Design review: a minibinder against a halobacterial UspA-family protein

The target is a UspA-family nucleotide-binding protein from Halobacteria: MTFVVPFDGTELAEAALIRAVEFSTVLDEPITAVVVVPNLSDRYARERGWIGDDESFDLRTILSQLQRTVADIAPEANFQHIVVDRRAPAGSIATRLRNFARQADASMVFIGSENAGQIVASVSSVGAKVAAENTYDVVIVRNRGPAKATKLSERSPYQGPDGDSRNR

The starting design is a 66-residue minibinder: SELKEKIDEIIKEYIKKKSVSFSIKLYDGDELEFLFKNPKNKKRLRKILKAFFDLDDFDIKKIKIH

Computed backbone of the complex, before any changes:
């Protein structure tokens, strides 16, 4: 079994991955980050910040950058991608993600959402359709605070009584 | 405590209906929504709730069961 985290490099996707790492430690389960890439879509890649305004689509470069971002947050996570047609509608993307999660034997799917208030009502159309599946559990992760999406890999957890404050 | 009572209520709802949905609001404004529909996940649900108390327990402001 694995946690599955749909990932696109946005702050919400990073927040979802951070929460998946926290739960992975407690539940002793691996993480699989999955990126959906509309093939040859400069527009989609620019909207996600995967390439600059004067750059063209390059699948290997995009995947390398996203994999590095995932590894910075979740160094032991598996990284997977799904290539879809550049004009794939949101419903087709959601179907691919649900099928991926089922085939990966997902126990939980962690989805980023900008709005709280209703279960699945505040996620993107793709996220809502992935969350409607009932063969895995779902965590919808929202970041309402300004700094919550920053990486946690550089913090020291040492706050013990001795030895951690003045040494080194 | 109030949080322990909410946890027990979530678990009782899950056992009764084989599903539960709830949200946890943190003092920093973050909110997490949980959709549990797998009938064999009771032990996982307890571990997940414990993880929130162990990792973010002084940040939990409210739990709302849907």
């Amino acid at each position: 079994m694995t946690f599955v985290v749909p990932f696109d490099g946005t702050e919400l996707a990073e927040a979802a991955l951070i929460r998946a790492v926290e739960f992975s430690t407690v539940l002793d389960e691996p993480i699989t980050a999955v990126v959906v890439v509309p093939n040859l879509s400069d527009r989609y890649a620019r909207e996600r910040g995967w390439i600059g305004d004067d750059e063209s689509f390059d699948l290997r470069t995009i995947l390398s950058q996203l994999q590095r971002t995932v590894a910075d947050i979740a160094p032991e996570a598996n990284f997977q991608h799904i290539v879809v047609d550049r004009r794939a509608p949101a419903g087709s993307i959601a179907t691919r993600l649900r099928n991926f999660a089922r085939q990966a034997d997902a126990s939980m799917v962690f989805i980023g959402s900008e709005n709280a208030g209703q279960i699945v009502a505040s996620v993107s159309s793709v996220g809502a359709k992935v969350a409607a599946e009932n063969t895995y559990d779902v965590v919808i992760v929202r970041n309402r605070g300004p700094a919550k999406a920053t990486k946690l890999s550089e913090r020291s957890p040492y706050q013990g009584p001795d030895g951690d404050s003045r040494n080194r | 405590s109030e949080l322990k009572e909410k946890i027990d209520e979530i678990i009782k709802e899950y056992i009764k209906k084989k599903s539960v949905s709830f949200s946890i609001k943190l003092y920093d404004g973050d909110e997490l929504e949980f959709l549990f529909k797998n009938p064999k996940n009771k032990k996982r649900l307890r571990k997940i709730l414990k993880a929130f108390f162990d990792l973010d327990d002084f940040d939990i402001k409210k739990i709302k069961i849907h």

The binder's second strand pairs with the target's strand at Val138, Ile140 and Arg142, extending its sheet. The binder's second helix lies against a target helix bearing Glu22, Phe23, Val26 and Leu27, with the target's Arg19 nearby. All structures and changes in binding described here are computed, not measured. Each mutant is made from the incumbent, the best design so far, and compared with it.

Mutant 1. K47R leaves the binder an equally good one, by prediction. The binder's Lys47, on the second helix, rests against the target's Leu27. Arginine keeps that contact and adds a hydrogen bond to the Leu27 backbone, while the binder's Asp28 loses its salt bridge to the target's Lys148. The two may offset each other, and the edit is not kept.

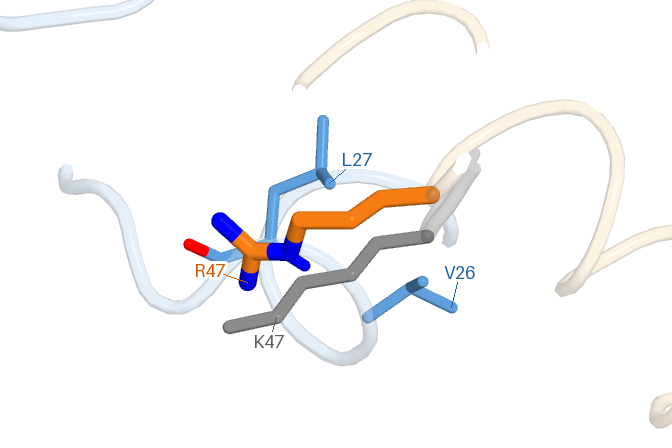
K47R beside the target's Val26 and Leu27, with the old side chain gray, the new one orange and target residues blue. Dashes in these pictures mark polar contacts in a single prediction; the text follows the consensus of the predictions, so the two can differ.

Mutant 2. Modelling of L55F against the target places it level with the incumbent. The binder's Leu55, in a loop after the second helix, leans on the target's Glu22, whereas phenylalanine finds no lasting contact. That suggests the original contact is worth little, though Leu55 stays.

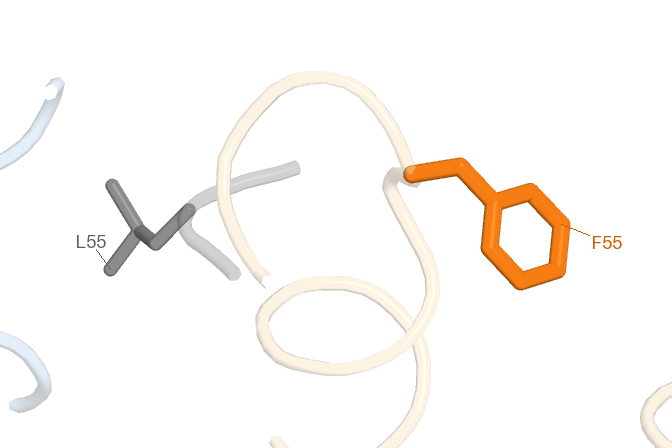
L55F, with the old binder laid onto the new pose and no target residue near enough to draw.

Mutant 3. The S21W variant is expected to bind about equally well. Ser21, on the binder's first strand, only grazes the target's Ile119, and tryptophan settles against nothing on the target. The added bulk buries no new target surface, and the incumbent stands.

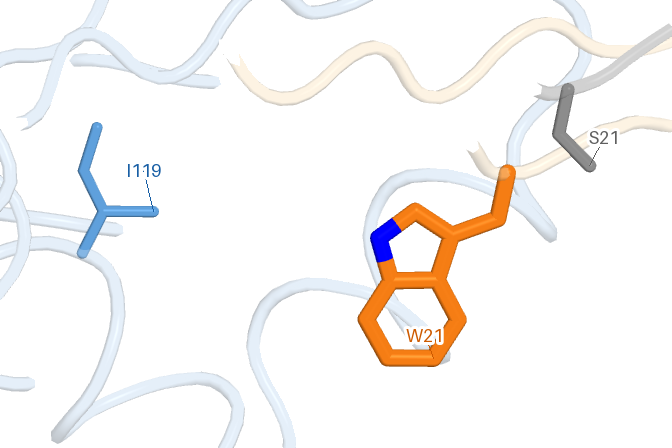
S21W near the target's Ile119.

Mutant 4. A51H makes the design a stronger predicted binder. Ala51, on the binder's second helix, reaches only the target's Val26. Histidine lies against Glu22, Phe23 and Val26 and hydrogen-bonds to Glu22. A ring with polar nitrogens plausibly suits this spot, where a carboxylate borders hydrophobic side chains. Elsewhere, the binder's Arg44 gains contact with the target's Leu27, and the Asp28 bridge to Lys148 is lost. This mutant becomes the incumbent.

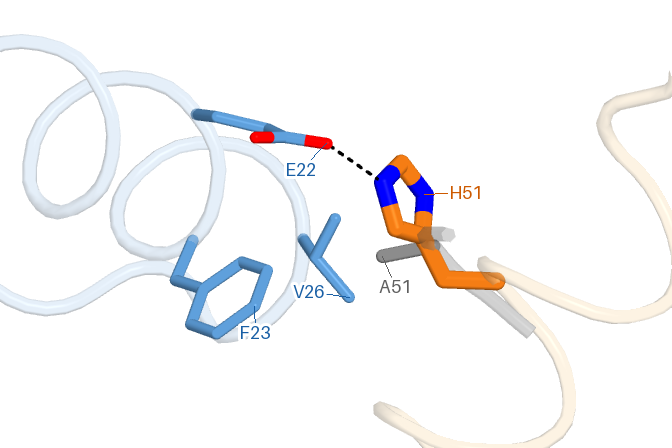
A51H with the target's Glu22, Phe23 and Val26.

Mutant 5. K37Y+F58K is computed to sit level with the incumbent. Lys37, in the binder loop after the second strand, makes a backbone hydrogen bond to the target's Asp137, while tyrosine only brushes Asp137 and Ser124. Loop position 58 has no persistent target contact as either residue. The binder's Arg44 gains a salt bridge to Asp137, perhaps making up for the lost bond. Neither edit is kept.

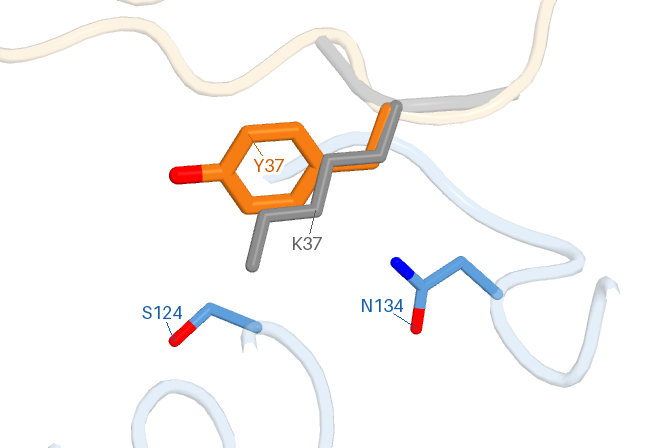
K37Y near the target's Ser124 and Asn134, with the old binder laid onto the new pose.

Mutant 6. The E31D+F36Q variant is predicted to bind far worse. Both edits are on the binder's pairing strand. Glu31 hydrogen-bonds to the backbone of the target's Gly117 and pairs backbone to backbone with Arg142. The shorter aspartate loses both bonds and merely skims Ile140 and Arg142. Gln36 touches the target's Asp137 as Phe36 does. Frayed strand pairing is a plausible cause, but the two edits cannot be separated, and both are dropped.

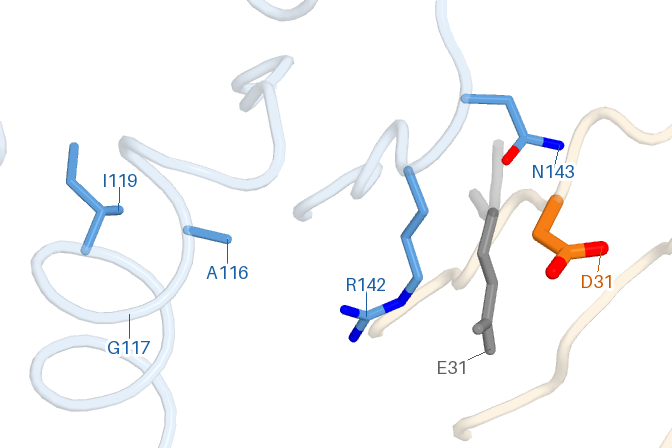
E31D among the target's Ala116, Gly117, Ile119, Arg142 and Asn143.

Mutant 7. L26Y+E33T yields a stronger binder in the prediction. Leu26, on the binder's first strand, hardly reaches the target's Arg19, whereas tyrosine both lies against it and hydrogen-bonds to it. On the second strand, Thr33 keeps the backbone pairing with the target's Ile140 but gives up Glu33's packing on Ile119 and Ile140 and its salt bridge to Arg142. The binder's Glu31 takes over that bridge, its Asp30 gains one to the target's Lys148, and its Phe34 meets the target's Met108. This comparison cannot divide the credit, and both edits enter the incumbent.

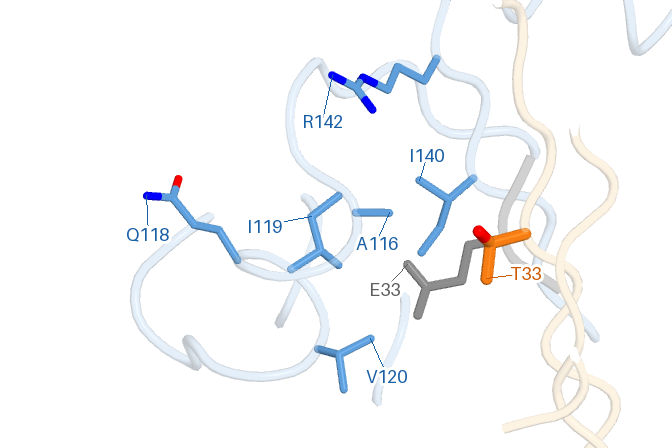
E33T near the target's Ile119, Val120, Ile140 and Arg142.

Mutant 8. Modelling places L35M+K47Y far below the incumbent. On the binder's pairing strand, Met35 keeps Leu35's backbone bonding and packing with the target's Val138. On the helix, Tyr47 adds the target's Val26 to the Leu27 contact. The losses lie elsewhere: the binder's Tyr26, Leu32 and Phe34 stop packing against the target's Arg19, Phe23 and Met108 respectively, though its Asp30 gains Asn143. The binder may sit differently, but neither edit can be singled out, and neither is kept.

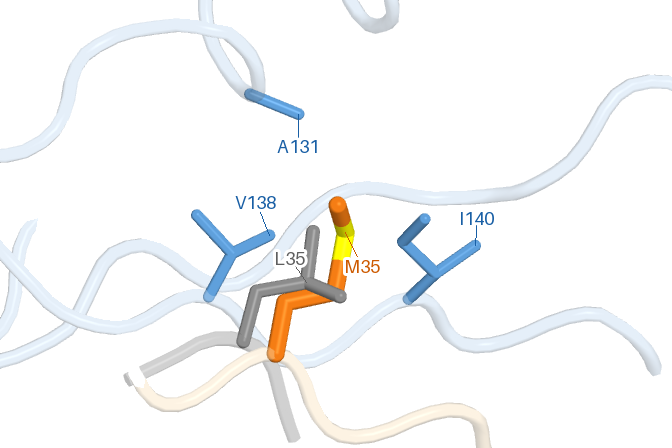
L35M beside the target's Ala131, Val138 and Ile140.

Mutant 9. The D28R+L35V variant is expected to bind worse. The binder's loop residue Asp28 only grazes the target's Lys148, and arginine holds no contact. Val35 preserves the backbone pairing with the target's Val138 but no longer packs against it. The binder also loses the Asp30 bridge to Lys148, Phe34's contact with Met108 and Asn41's packing against Asp137. A shorter side chain at 35 or a positive charge near Lys148 could each be responsible, and the pair is dropped.

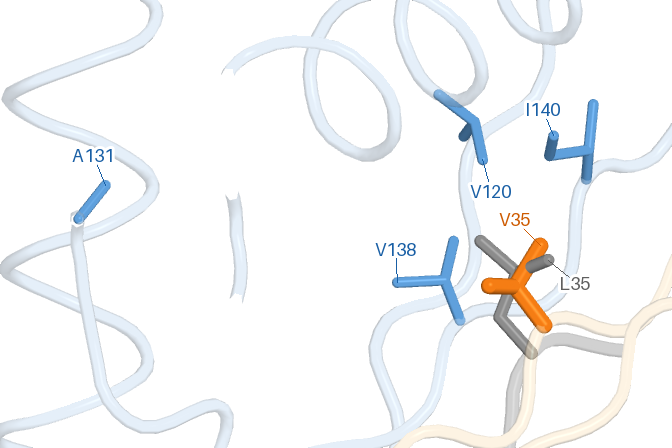
L35V with the target's Val120, Ala131, Val138 and Ile140.

Mutant 10. Y26S leaves the design a far weaker predicted binder. Serine loses both the hydrogen bond and the packing that the binder's Tyr26 makes with the target's Arg19. The binder's Phe58 now touches Arg19, but its Asp30, Leu32 and Phe34 lose their holds on the target's Lys148, Phe23 and Met108 respectively. A hydroxyl without the ring's reach appears insufficient, so Tyr26 stays.

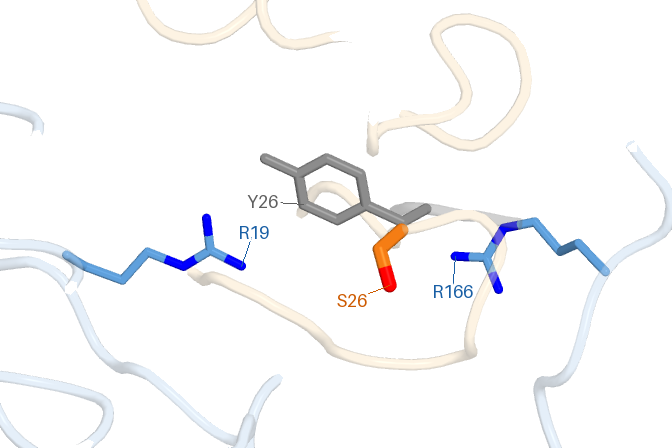
Y26S with the target's Arg19 and Arg166.

Mutant 11. Y26D is computed to fall far below the incumbent. Aspartate forms a salt bridge with the target's Arg19, but the binder's Asp30 loses its own bridge to that residue, and the Leu32 contact with Phe23 and Phe34 contact with Met108 again disappear. Alongside the serine result, this suggests that Arg19 is best served by a broad ring with a polar tip, which charge alone cannot replace. The incumbent is unchanged.

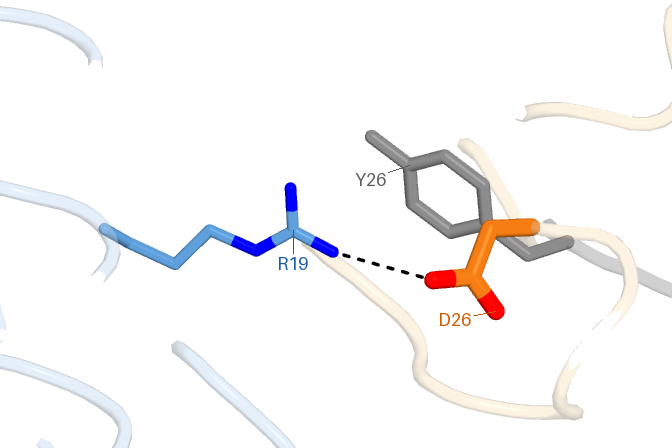
Y26D with the target's Arg19.

Mutant 12. The F34T variant binds worse, according to the prediction. Phe34, on the binder's pairing strand, spans the target's Phe23, Met108 and Val139, while threonine reaches only Val139. The neighbouring Leu32 and Leu35 lose their packing against the target's Phe23 and Val138, and small gains along the binder's helix do not compensate. Threonine favors strands but is probably too small and polar for this hydrophobic patch. Phe34 is retained.

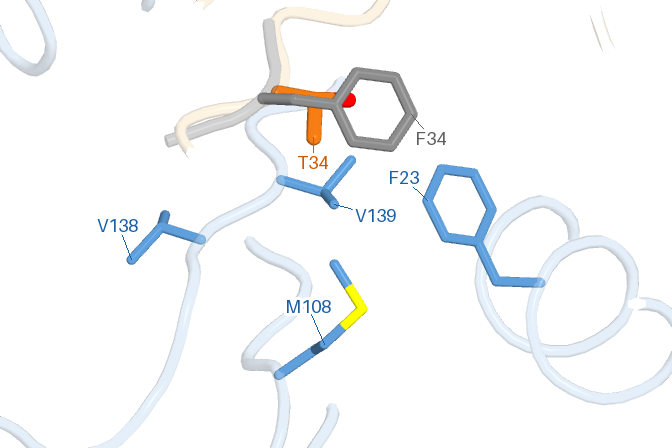
F34T with the target's Phe23, Met108, Val138 and Val139.

Mutant 13. D30Q gives a stronger predicted binder. Asp30, at the start of the binder's second strand, forms salt bridges with the target's Arg19 and Lys148. Glutamine trades them for a hydrogen bond to Arg19 and packing against Val141, while the binder's Phe34 slips off the target's Met108. Exposed salt bridges often contribute little, and a longer, neutral side chain may be easier to bury beside Val141. This mutant takes over as the incumbent.

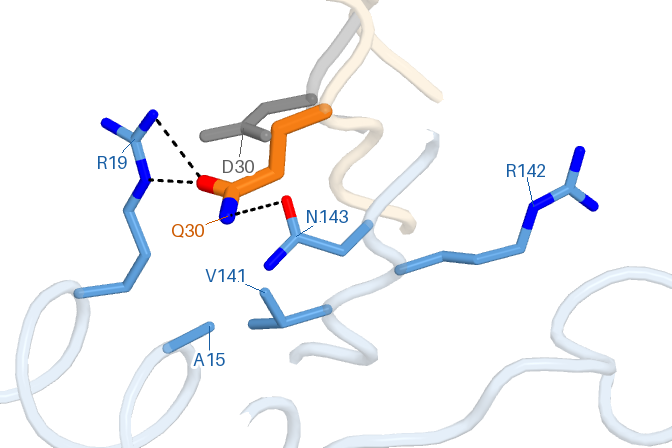
D30Q near the target's Arg19, Val141 and Arg142, with the old binder laid onto the new pose.

Mutant 14. Modelling puts E31I far below the incumbent. Isoleucine keeps the backbone pairing with the target's Arg142 but replaces the binder's salt bridge to it with simple packing. More distant contacts shift too: the binder's Tyr26 and His51 lose their hydrogen bonds to Arg19 and Glu22, and its Leu32 leaves the target's Phe23. Together with the earlier aspartate mutant, this suggests that glutamate's length and charge may both matter. Glu31 stays.

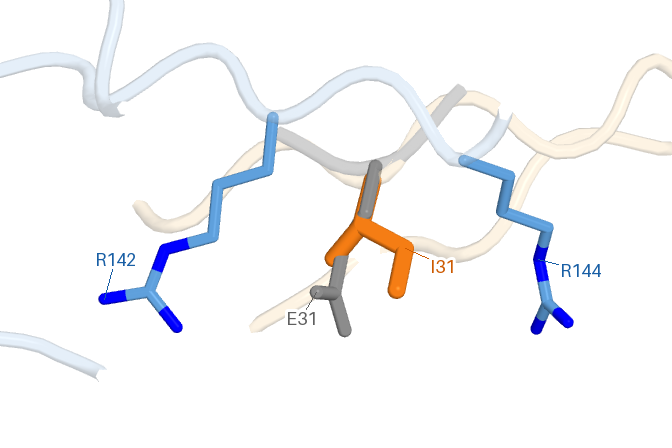
E31I beside the target's Arg142 and Arg144.

Mutant 15. The S23D+R44P variant is expected to bind far worse. On the binder's first strand, Ser23 has no lasting target contact and aspartate just brushes the target's Arg142. On the second helix, Arg44 lies against the target's Leu27 and Met108 and forms a salt bridge with Glu29. Proline keeps only the Leu27 contact and, lacking an amide hydrogen, may disturb the helix. That is the likelier cause, though it is not isolated. The binder's Glu31 and Thr33 gain contacts with Arg142, but the pair is dropped.

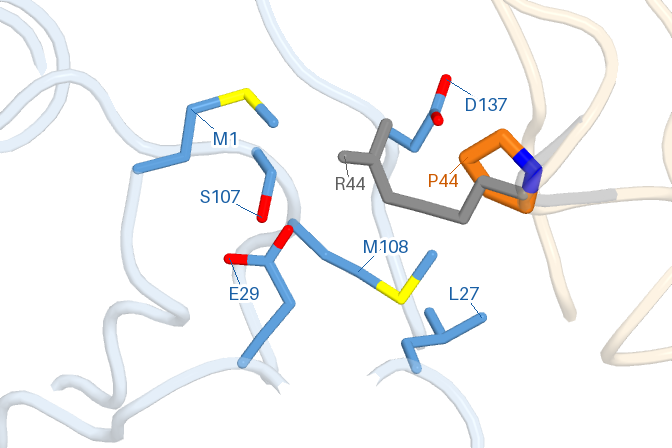
R44P among the target's Leu27, Glu29, Ser107, Met108 and Asp137.

Mutant 16. K25A leaves the design a far weaker binder in the prediction, and no reliable bound structure emerges. Lys25, on the binder's first strand, sits near the target's Arg144, so removing its charge might seem helpful. The contacts do not explain the result. Lysine may support the binder's own fold, and it is retained.

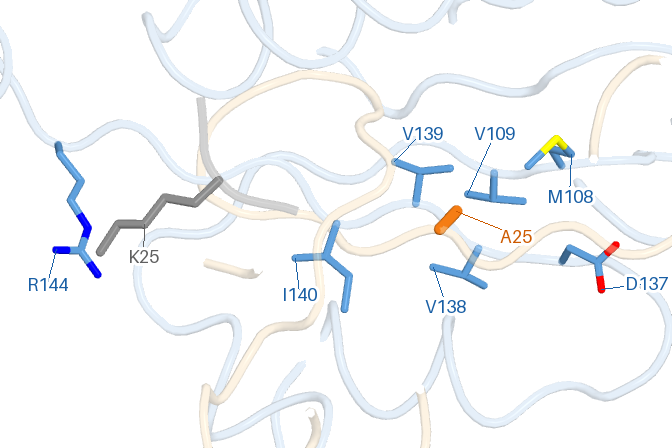
K25A laid onto the earlier design's pose, with target residues including Val138, Val139, Ile140 and Arg144.

Mutant 17. N38L is computed to land below the incumbent. The binder's loop residue Asn38 hydrogen-bonds to the backbone of the target's Thr135 and makes a backbone hydrogen bond to Asp137. Leucine loses both and instead rests against Thr135 and Tyr136. Nonpolar contact seems a poor exchange along this polar edge, and the edit is not kept.

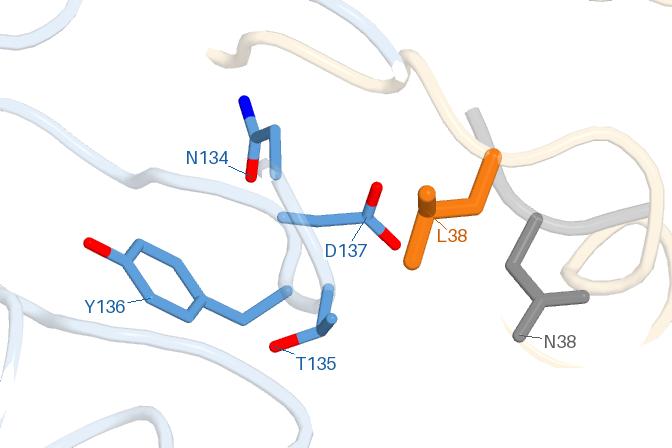
N38L beside the target's Asn134, Thr135, Tyr136 and Asp137.

The best design overall is mutant 13, which carries L26Y+D30Q+E33T+A51H. It is predicted to bind far better than the start, with a confidently modelled interface: SELKEKIDEIIKEYIKKKSVSFSIKYYDGQELTFLFKNPKNKKRLRKILKHFFDLDDFDIKKIKIH

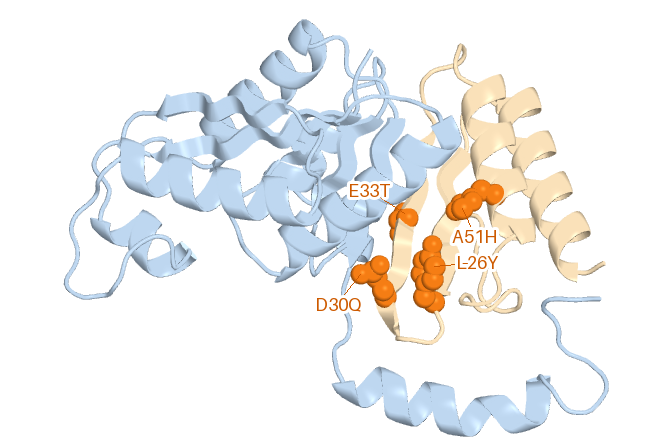
The final complex, with the target pale blue, the binder pale orange and the side chains that differ from the start as orange spheres.

The predictions favor a binder that pairs positions 31, 33 and 35 with the target's Arg142, Ile140 and Val138. Along that strand they favor glutamate at 31 for Arg142, and large hydrophobic side chains, Leu32 and Phe34, over the target's Phe23 and Val139. Leucine is the safest choice at 35, although its replacements appear only alongside other edits.

At the target's Arg19, they favor an aromatic ring with a hydrogen-bonding tip at binder position 26 and a neutral amide at 30 that also reaches Val141. Against the target's helix, the binder's Ile48 and Phe52 cover Phe23, histidine at 51 adds packing and a bond to Glu22, and Arg44 reaches Glu29. The polar edge at the target's Thr135 and Asp137 suits asparagine at 38.

The predictions argue against small side chains at 26 or 34, hydrophobic replacements at 31 or 38, alanine at 25 and, less certainly, proline at 44. Added bulk at 21 or 55 brings no predicted gain. A salt bridge is no guarantee either: Asp26 makes one and fares far worse in the predictions, while Gln30 gives them up and fares better.